Researcher: The target is a Bacteroidota protein, sugar fermentation stimulation protein C-terminal domain-containing protein.

Target sequence: MVDIFAENDSEKCFIEVKNVTMKDGRYARFPDAVTTRGKKHLKTLMEVKKLGMRAVMLYVVQRMDVEIFVPARDIDLEYSKTLVEAYNMGVEIIPVQASVSPESIIISHKMPYKLNI

Starting nanobody, numbered sequentially along the chain: QVQLQESGGGLVQAGGSLRLSCAAAGRTSSIIAMGWFRQAPGKEREFVGTMLWAGGITYYADSVKGRFIISRDNAKNTVYLQMNSLKPEDTAVYYCAALAFTIRNNGFTDYWGQGTQVTVSS

Folding the sequences together gives this model.
């Protein structure tokens, strides 16, 4: 089951959402514990890609004191390897910083990410 | 493409409670978060609280933590704001907002309700 579905006249897009709270220096990291469920969600996104649709892994980073999203390889290596696999299949990885202003629920500052550290 | 309808505003005495509702209609499957903002006369609109749609994670402004609770009814695409221990400074127009993923610009779009007046008297 996917968290979010979006469509227009020409595209369908499935989006999985993960809440990211862990800081390591300037890095935002996910997961904070081994997540079999998170791995299953990535595999679902890869199946979506095989069906010819867009698939997005959206990381909502709940802190402003970090600069780059990285998977937590040291906590869940299998999740990190699955994320790399999803990326190589064309799953779009979108980390955003959650910030709130008078104009928006979540100010989306897209964050850079690195998959191999 | 998302329409929001607030209800539940009104007049309430200080110390009292009030529950606001916001029903979402339209292409609601693209909603990522729903939340509440408020605007008092002569002031800028301020954040009250939001709920991330997936997982139900909530965020609150410091001024309402412990007094206001956001909840949702999954079957009805409705988010609620339970406002307890109300104070005169909570008087404002309360706006429901939704953040949705938008394929066309590969980004995020905010949708806003019309607002509902909450007045807290002493």
């Amino acid at each position: 089951m996917v968290d979010i579905f979006a469509e227009n006249d020409s595209e369908k897009c499935f989006i999985e959402v993960k809440n990211v709270t862990m800081k390591d220096g300037r890095y935002a990291r996910f997961p904070d514990a081994v997540t079999t469920r998170g791995k299953k969600h990535l595999k679902t996104l890869m199946e979506v890609k095989k069906l010819g649709m867009r698939a997005v892994m959206l990381y909502v980073v709940q802190r402003m004191d970090v600069e780059i999203f990285v998977p937590a390889r040291d906590i869940d290596l299998e999740y990190s390897k699955t994320l790399v696999e999803a990326y190589n299949m064309g799953v779009e990885i979108i980390p955003v910083q959650a910030s709130v202003s008078p104009e928006s629920i979540i100010i989306s500052h897209k964050m850079p990410y690195k998959l191999n550290i | 493409q998302v329409q929001l309808q607030e209800s539940g505003g009104g007049l309430v005495q200080a110390g009292g409670s009030l529950r606001l509702s916001c029903a979402a209609a339209g292409r609601t499957s693209s909603i990522i978060a729903m939340g509440w903002f408020r605007q008092a006369p002569g002031k800028e609109r301020e954040f009250v609280g939001t709920m991330l749609w997936a997982g139900g994670i909530t965020y609150y402004a410091d001024s309402v933590k412990g007094r206001f609770i956001i909840s949702r009814d999954n079957a009805k695409n409705t988010v609620y704001l339970q406002m307890n221990s109300l104070k005169p400074e909570d008087t404002a127009v309360y706006y429901c907002a939704a953040l949705a993923f938008t394929i066309r610009n590969n980004g995020f779009t905010d949708y806003w309700g019309q607002g509902t007046q909450v007045t807290v008297s002493s």

Modeller: All the structures and binding effects here are computed predictions, and none is a measurement.

Researcher: In the first round, would S29M+F101L make the nanobody a stronger or weaker binder?

Modeller: Much weaker, by prediction, so the starting design stays. Binder S29, in CDR1, hydrogen-bonds to the backbone of target F5, while F101, in CDR3, rests against target I15. Methionine has no hydroxyl and leucine offers less surface than a ring, but the variant cannot be placed reliably, and either edit could be responsible.

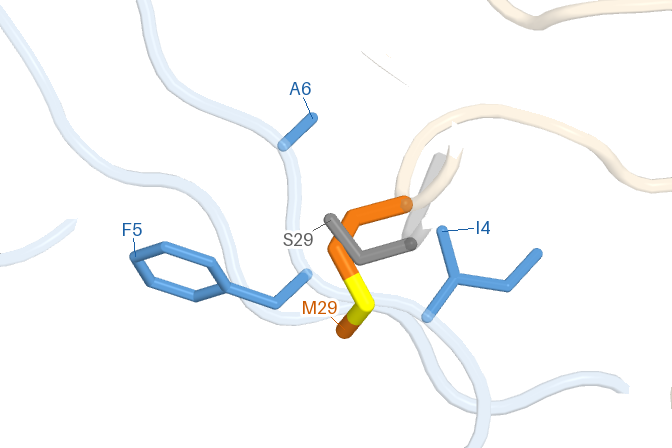
S29M beside target I4, F5 and A6, with the old side chain gray, the new one orange and target residues blue. Dashes in these pictures mark polar contacts in a single prediction; the text follows the consensus of the predictions, so the two can differ.

Researcher: Would N106I+F108L, both in CDR3, be a gain or a loss for binding?

Modeller: A large predicted loss. Binder N106 hydrogen-bonds to target R54, which an isoleucine side chain cannot do. Binder F108 lies against target L58, V96 and S108, and leucine may fill that space less well. Both explanations are inferences, since the variant's position is uncertain.

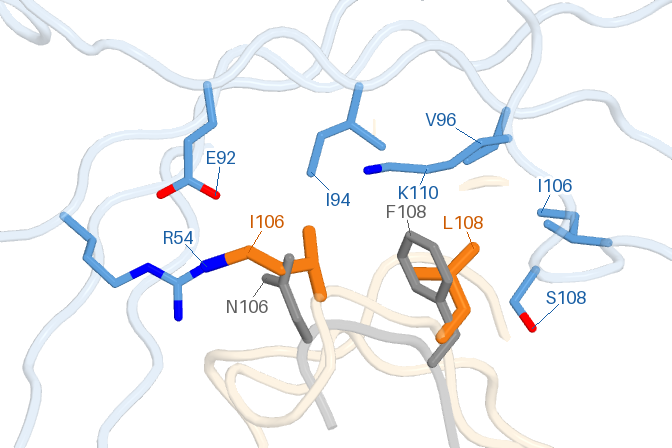
N106I and F108L near target R54, E92, I94 and V96.

Researcher: Is A97V+I103Y predicted to improve on the best design so far?

Modeller: No, it is a long step backward. In CDR3, A97 touches target I105, and I103 nestles among target A6, E7, N8, E11, K12 and C13. Both replacements are larger, so crowding is plausible, though no dependable complex emerges to show it.

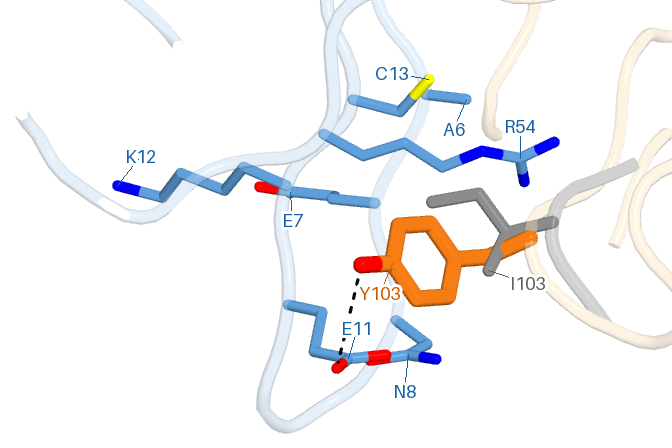
I103Y among target A6, E7, N8, E11 and C13.

Researcher: Does A97L on its own weaken the interaction?

Modeller: Yes, the predicted interaction weakens. The binder's alanine already reaches target I105 with just a methyl group, and the leucine variant has no clear docking position. Together with the valine result, that suggests little spare room here, even for a hydrophobic side chain.

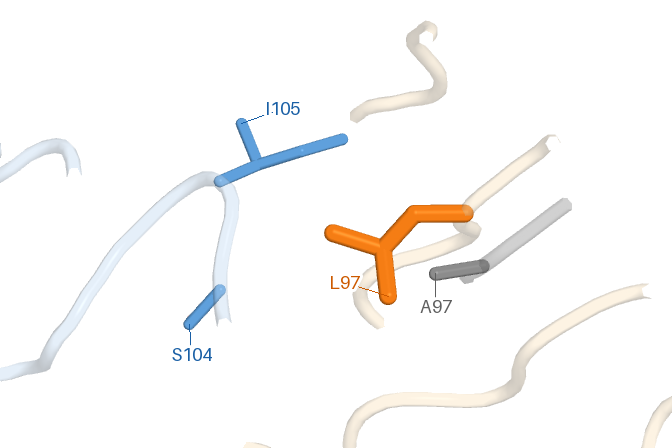
A97L beside target S104 and I105.

Researcher: With R27G+I103T, would you expect a stronger or weaker binder?

Modeller: Far weaker in the prediction. Binder R27, in CDR1, hydrogen-bonds to the backbone of target E7, and glycine removes that side chain altogether. Threonine makes the well-surrounded binder position 103 smaller and more polar. The complex becomes uncertain, and the two effects cannot be separated.

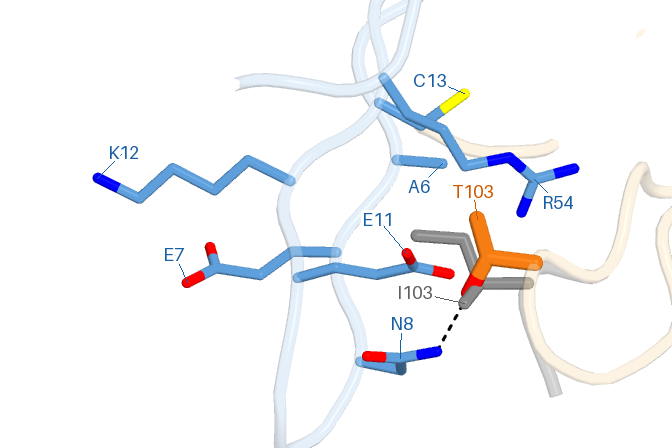
I103T with target A6, E7, N8, E11 and C13.

Researcher: Is S29Q+A98L a gain or a loss?

Modeller: A computed loss. Binder S29 sits close against target F5 and its backbone, while A98, in CDR3, only grazes target I105. Glutamine remains polar, but its longer reach may not suit such a close approach, and leucine adds bulk. Without a trustworthy placement, I cannot say which matters.

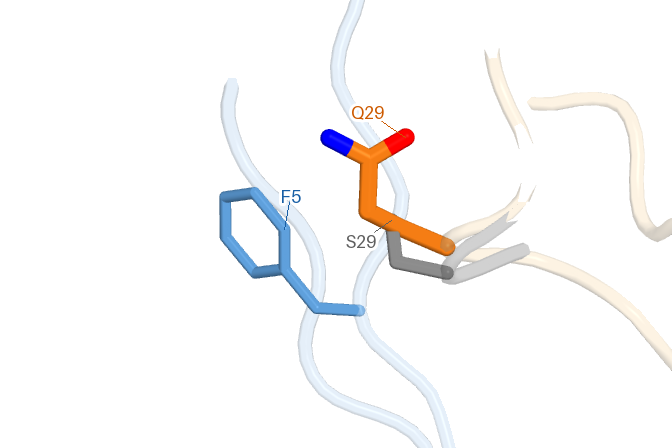
S29Q next to target F5.

Researcher: Is R104N, in CDR3, an improvement on the best design so far?

Modeller: No, the two are predicted to be roughly equal, so the starting design still stands. The binder's arginine hardly meets target N8, whereas the shorter asparagine hydrogen-bonds to it. Binder F108 also trades target S108 for I107. The new bond brings no clear benefit, perhaps because water satisfies those amides about as well.

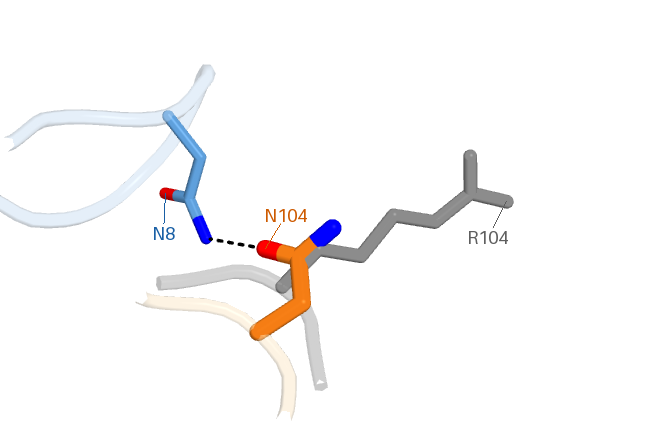
R104N beside target N8.

Researcher: Does I31W+I32K, in CDR1, weaken the interaction?

Modeller: Yes, severely, according to the prediction. Binder I31 just brushes target I4, and I32 rests firmly on it. The edits bring a bulky ring and a positive charge to that hydrophobic contact. Burying lysine would be costly, but the variant's arrangement is unresolved and tryptophan may contribute too.

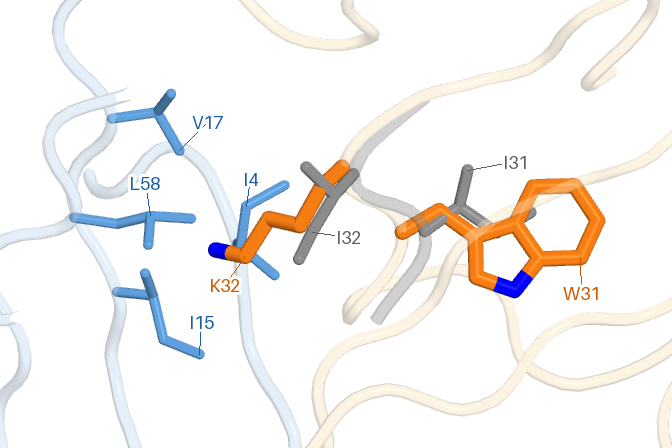
I31W and I32K, laid onto the earlier design's pose, near target I4, I15, V17 and L58.

Researcher: Would F101L+F108A bind more strongly or more weakly?

Modeller: Much more weakly, as modelled, and with no reliable placement. These binder rings cover hydrophobic strand residues on the target, F101 at I15 and F108 at L58 and V96. Shrinking both probably leaves that surface poorly covered. This agrees with the earlier leucine edits at these positions, although none was tested alone.

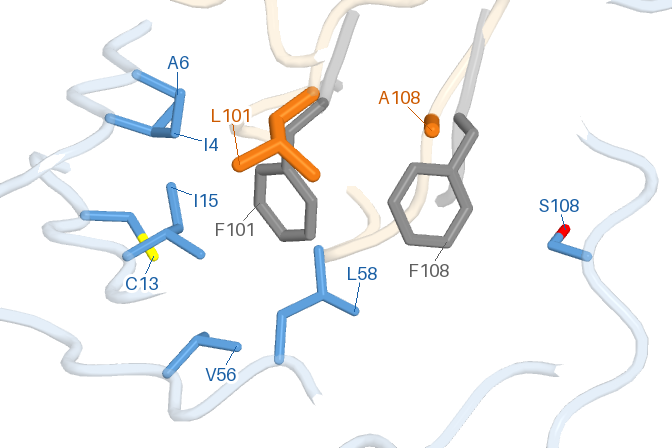
F101L and F108A, laid onto the earlier design's pose, near target I15, V56 and L58.

Researcher: Would T50L+R104Y be a gain or a loss?

Modeller: A loss is predicted. Binder T50, in CDR2, touches target I105, and R104 has only a glancing contact with target N8. Leucine might crowd I105, or tyrosine might fit poorly beside N8. The modelled complex is too uncertain to decide.

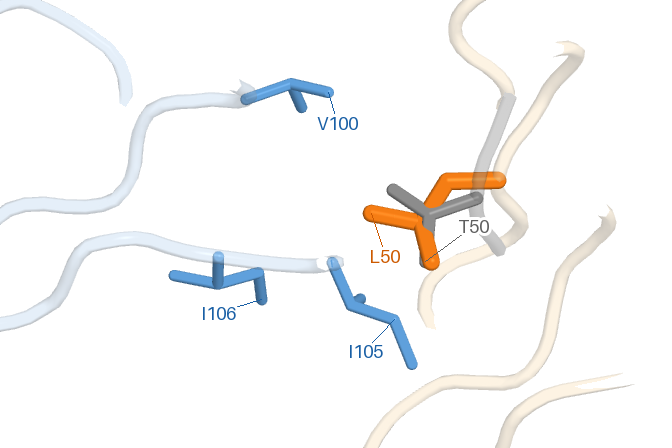
T50L near target V100, I105 and I106.

Researcher: Does R104D+D110E, both in CDR3, improve on the best design so far?

Modeller: Yes, it is a predicted improvement, and both edits carry forward. Binder D104 hydrogen-bonds to target N8, which arginine scarcely touched. E110 keeps the aspartate's contact and hydrogen bond with target S104, and its longer side chain also bonds to the backbone of target I105. Binder L99 and F108 now meet target I107, with F108 leaving S108. Asparagine also bonded to N8 without a gain, so that bond alone is an unlikely explanation. The change in charge or the reach of E110 may matter.

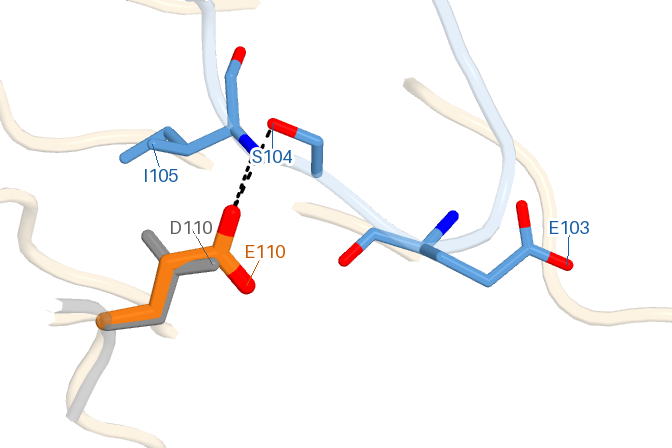
D110E beside target E103, S104 and I105.

Researcher: Starting from that design, does L52F+E110Q weaken the interaction?

Modeller: No, the predicted interaction tightens, and this becomes the best design so far. In CDR2, L52 touched target V17 and V60, whereas F52 spans V60 and I105. Q110 gives up the glutamate's hydrogen bonds and only skims target I105 and I106. Elsewhere, binder Y59 bonds to target Q62, F101 reaches L58 and T50 meets I105, while I103 leaves K12. Better hydrophobic packing may outweigh the lost bonds, but neither edit is isolated.

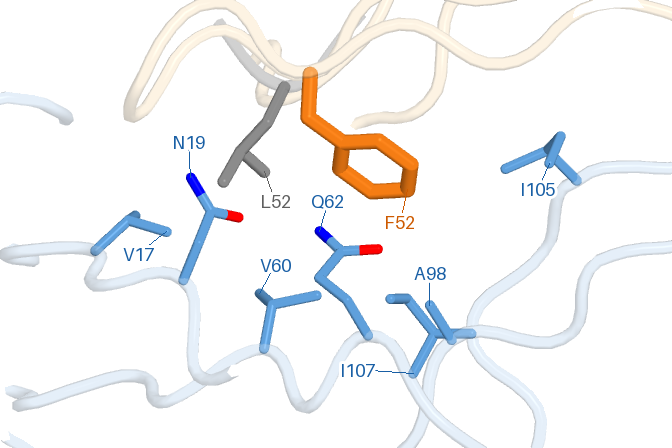
L52F among target V17, V60, Q62 and I105.

Researcher: Would S29M+F108W give a stronger or weaker binder?

Modeller: Weaker, by prediction, so neither is kept. Binder M29 retains the backbone pairing and contact with target F5, but loses the serine's additional hydrogen bond to that backbone. W108 keeps target V96 and I107 but loses L58. Either loss could matter, and the larger ring evidently does not cover more of this patch.

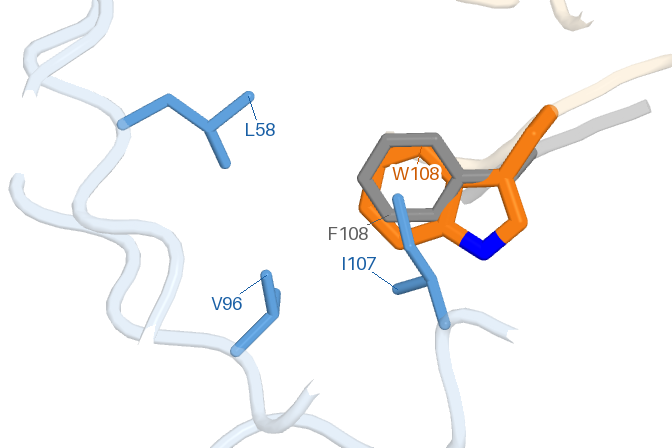
F108W against target L58, V96 and I107.

Researcher: Is Y59Q+L99I a gain or a loss?

Modeller: A predicted gain, and both edits join the best design so far. In CDR2, Q59 keeps the hydrogen bond to target Q62 while giving up the tyrosine's packing there. In CDR3, position 99 switches from target I107 to I105. Isoleucine branches nearer the backbone and may fit that spot better, but these contacts do not clearly explain the gain.

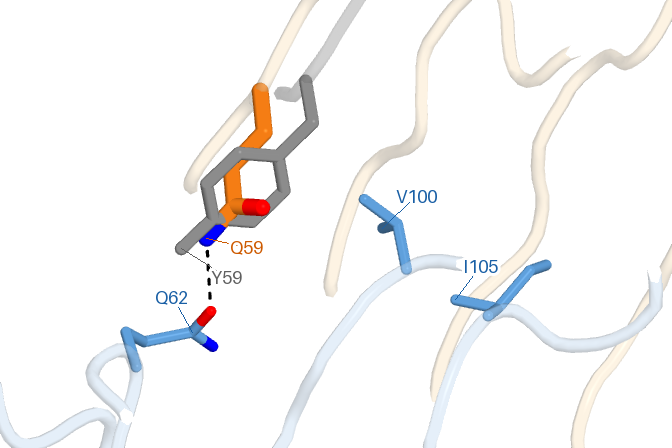
Y59Q near target Q62, V100 and I105.

Researcher: Is I57Y, in CDR2, predicted to be an improvement?

Modeller: Yes, it is, and it carries forward. The binder's isoleucine touched only target N19, while tyrosine lies across N19, T21 and Q62. A broad ring with a polar tip seems well suited to this polar patch. The gain belongs to this single edit, and it comes even though binder Q59 loses its hydrogen bond to target Q62 and Q110 loses one to the backbone of target E103.

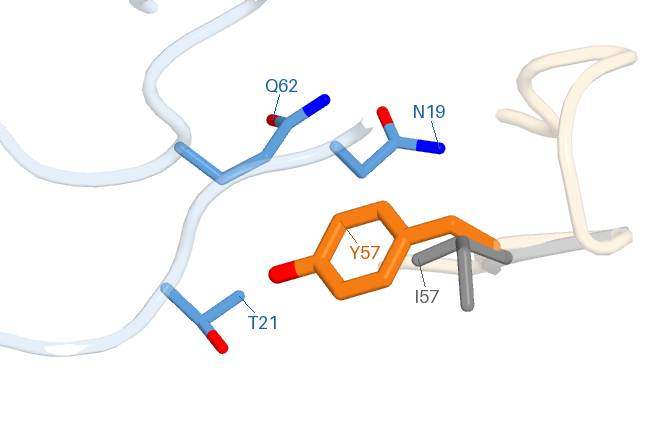
I57Y beside target N19, T21 and Q62.

Researcher: Does W53F, also in CDR2, weaken the interaction?

Modeller: No, the modelled interaction is essentially unaffected, and W53 stays. The tryptophan only grazes target I4, and phenylalanine makes no lasting contact. There was probably little to lose at this position.

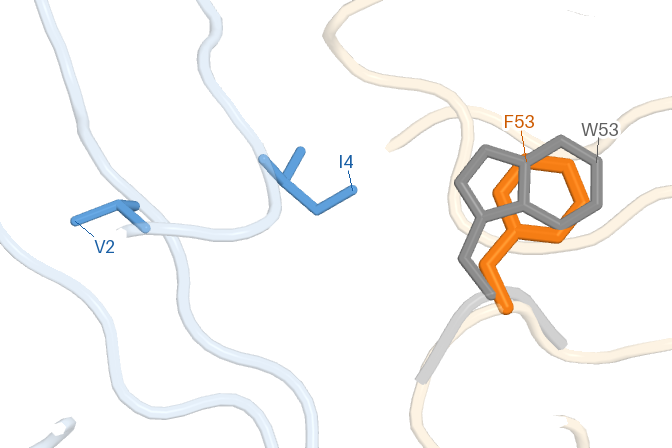
W53F near target V2 and I4.

Researcher: Would you call I31S+F101Y stronger or weaker?

Modeller: Weaker in the prediction, so it is set aside. Binder position 31 brushes target I4 either way. Y101 keeps target I15 and L58 but loses V56, perhaps because a hydroxyl is unwelcome on that hydrophobic surface. Binder F52 picks up target A98 and I107, but S29 and S30 lose their backbone pairing with target F5, and S29 no longer rests against it. That loosening of CDR1 may be the main cost, and either edit could cause it.

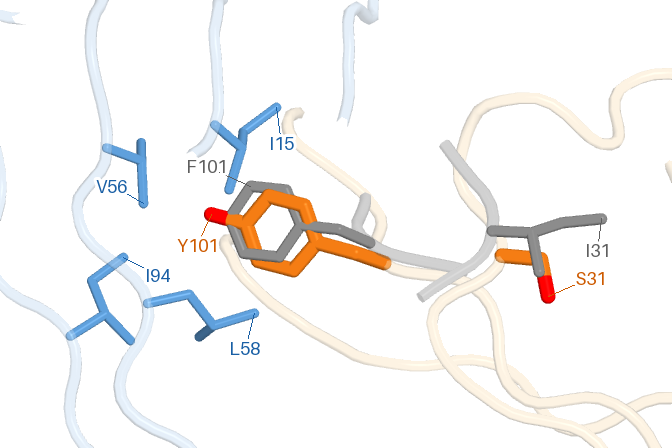
F101Y near target I15, V56, L58 and I94.

Researcher: Would G56D+Q110E be a gain or a loss?

Modeller: Neither, by prediction, so the best design so far is unchanged. Binder position 56, in CDR2, has no persistent target contact as glycine or aspartate. Where Q110 made only light contact, E110 rests on target S104 and hydrogen-bonds to it and to the I105 backbone. Binder Q59 also regains its bond to target Q62. These bonds may only repay the cost of stripping water from the polar groups, or D56 may offset a benefit.

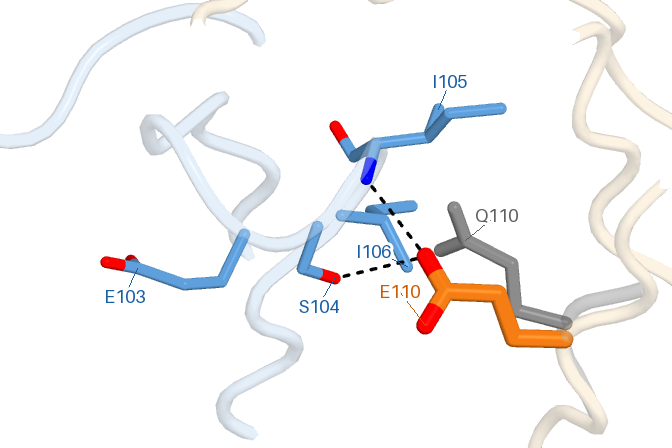
Q110E beside target E103, S104, I105 and I106.

Researcher: Which design comes out best overall?

Modeller: The one carrying L52F+I57Y+Y59Q+L99I+R104D+D110Q. It is predicted to bind far better than the start, with a confidently modelled interface.

Final sequence: QVQLQESGGGLVQAGGSLRLSCAAAGRTSSIIAMGWFRQAPGKEREFVGTMFWAGGYTQYADSVKGRFIISRDNAKNTVYLQMNSLKPEDTAVYYCAAIAFTIDNNGFTQYWGQGTQVTVSS

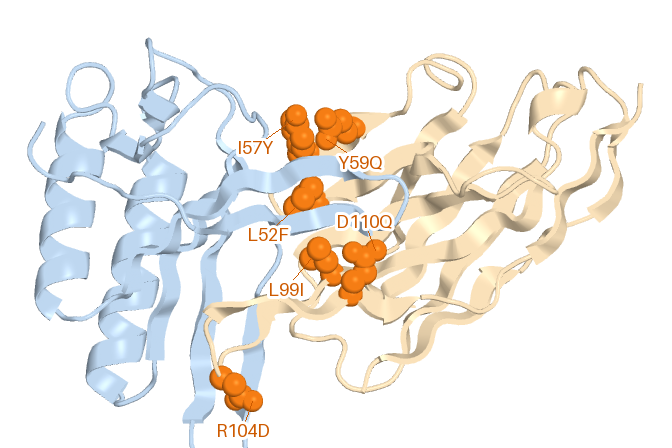
The whole final complex, with the target pale blue, the binder pale orange and side chains that differ from the start as orange spheres.

Researcher: What does this target want from a binder?

Modeller: The predictions favor hydrophobic side chains fitted to its strands. Binder F101 covers target I15, V56 and L58, F108 covers L58, V96 and I107, and F52 meets V60 and Q62. Aliphatic residues fill other spots, with binder I32 on target I4, I99 on I105, and I103 in the stretch from A6 to C13. Framework residues contribute too, F37 at target E103 to I105 and F47 at V100.

Around that core, they favor small serines at binder 29 and 30, pairing with the backbone of target F5. Binder D104 bonds to target N8, and N106 to R54 and E92. Tyrosine at binder 57, across target N19, T21 and Q62, is the clearest single gain.

They argue against enlarging binder A97. Less certainly, because those edits came in pairs, they disfavor replacing F101, F108, I103 or N106, lengthening S29, or putting a charge at I32. An extra hydrogen bond at binder 104 or 110 does not by itself promise better predicted binding, so the safer course is to preserve the hydrophobic fit and backbone pairing while extending contact at the edge.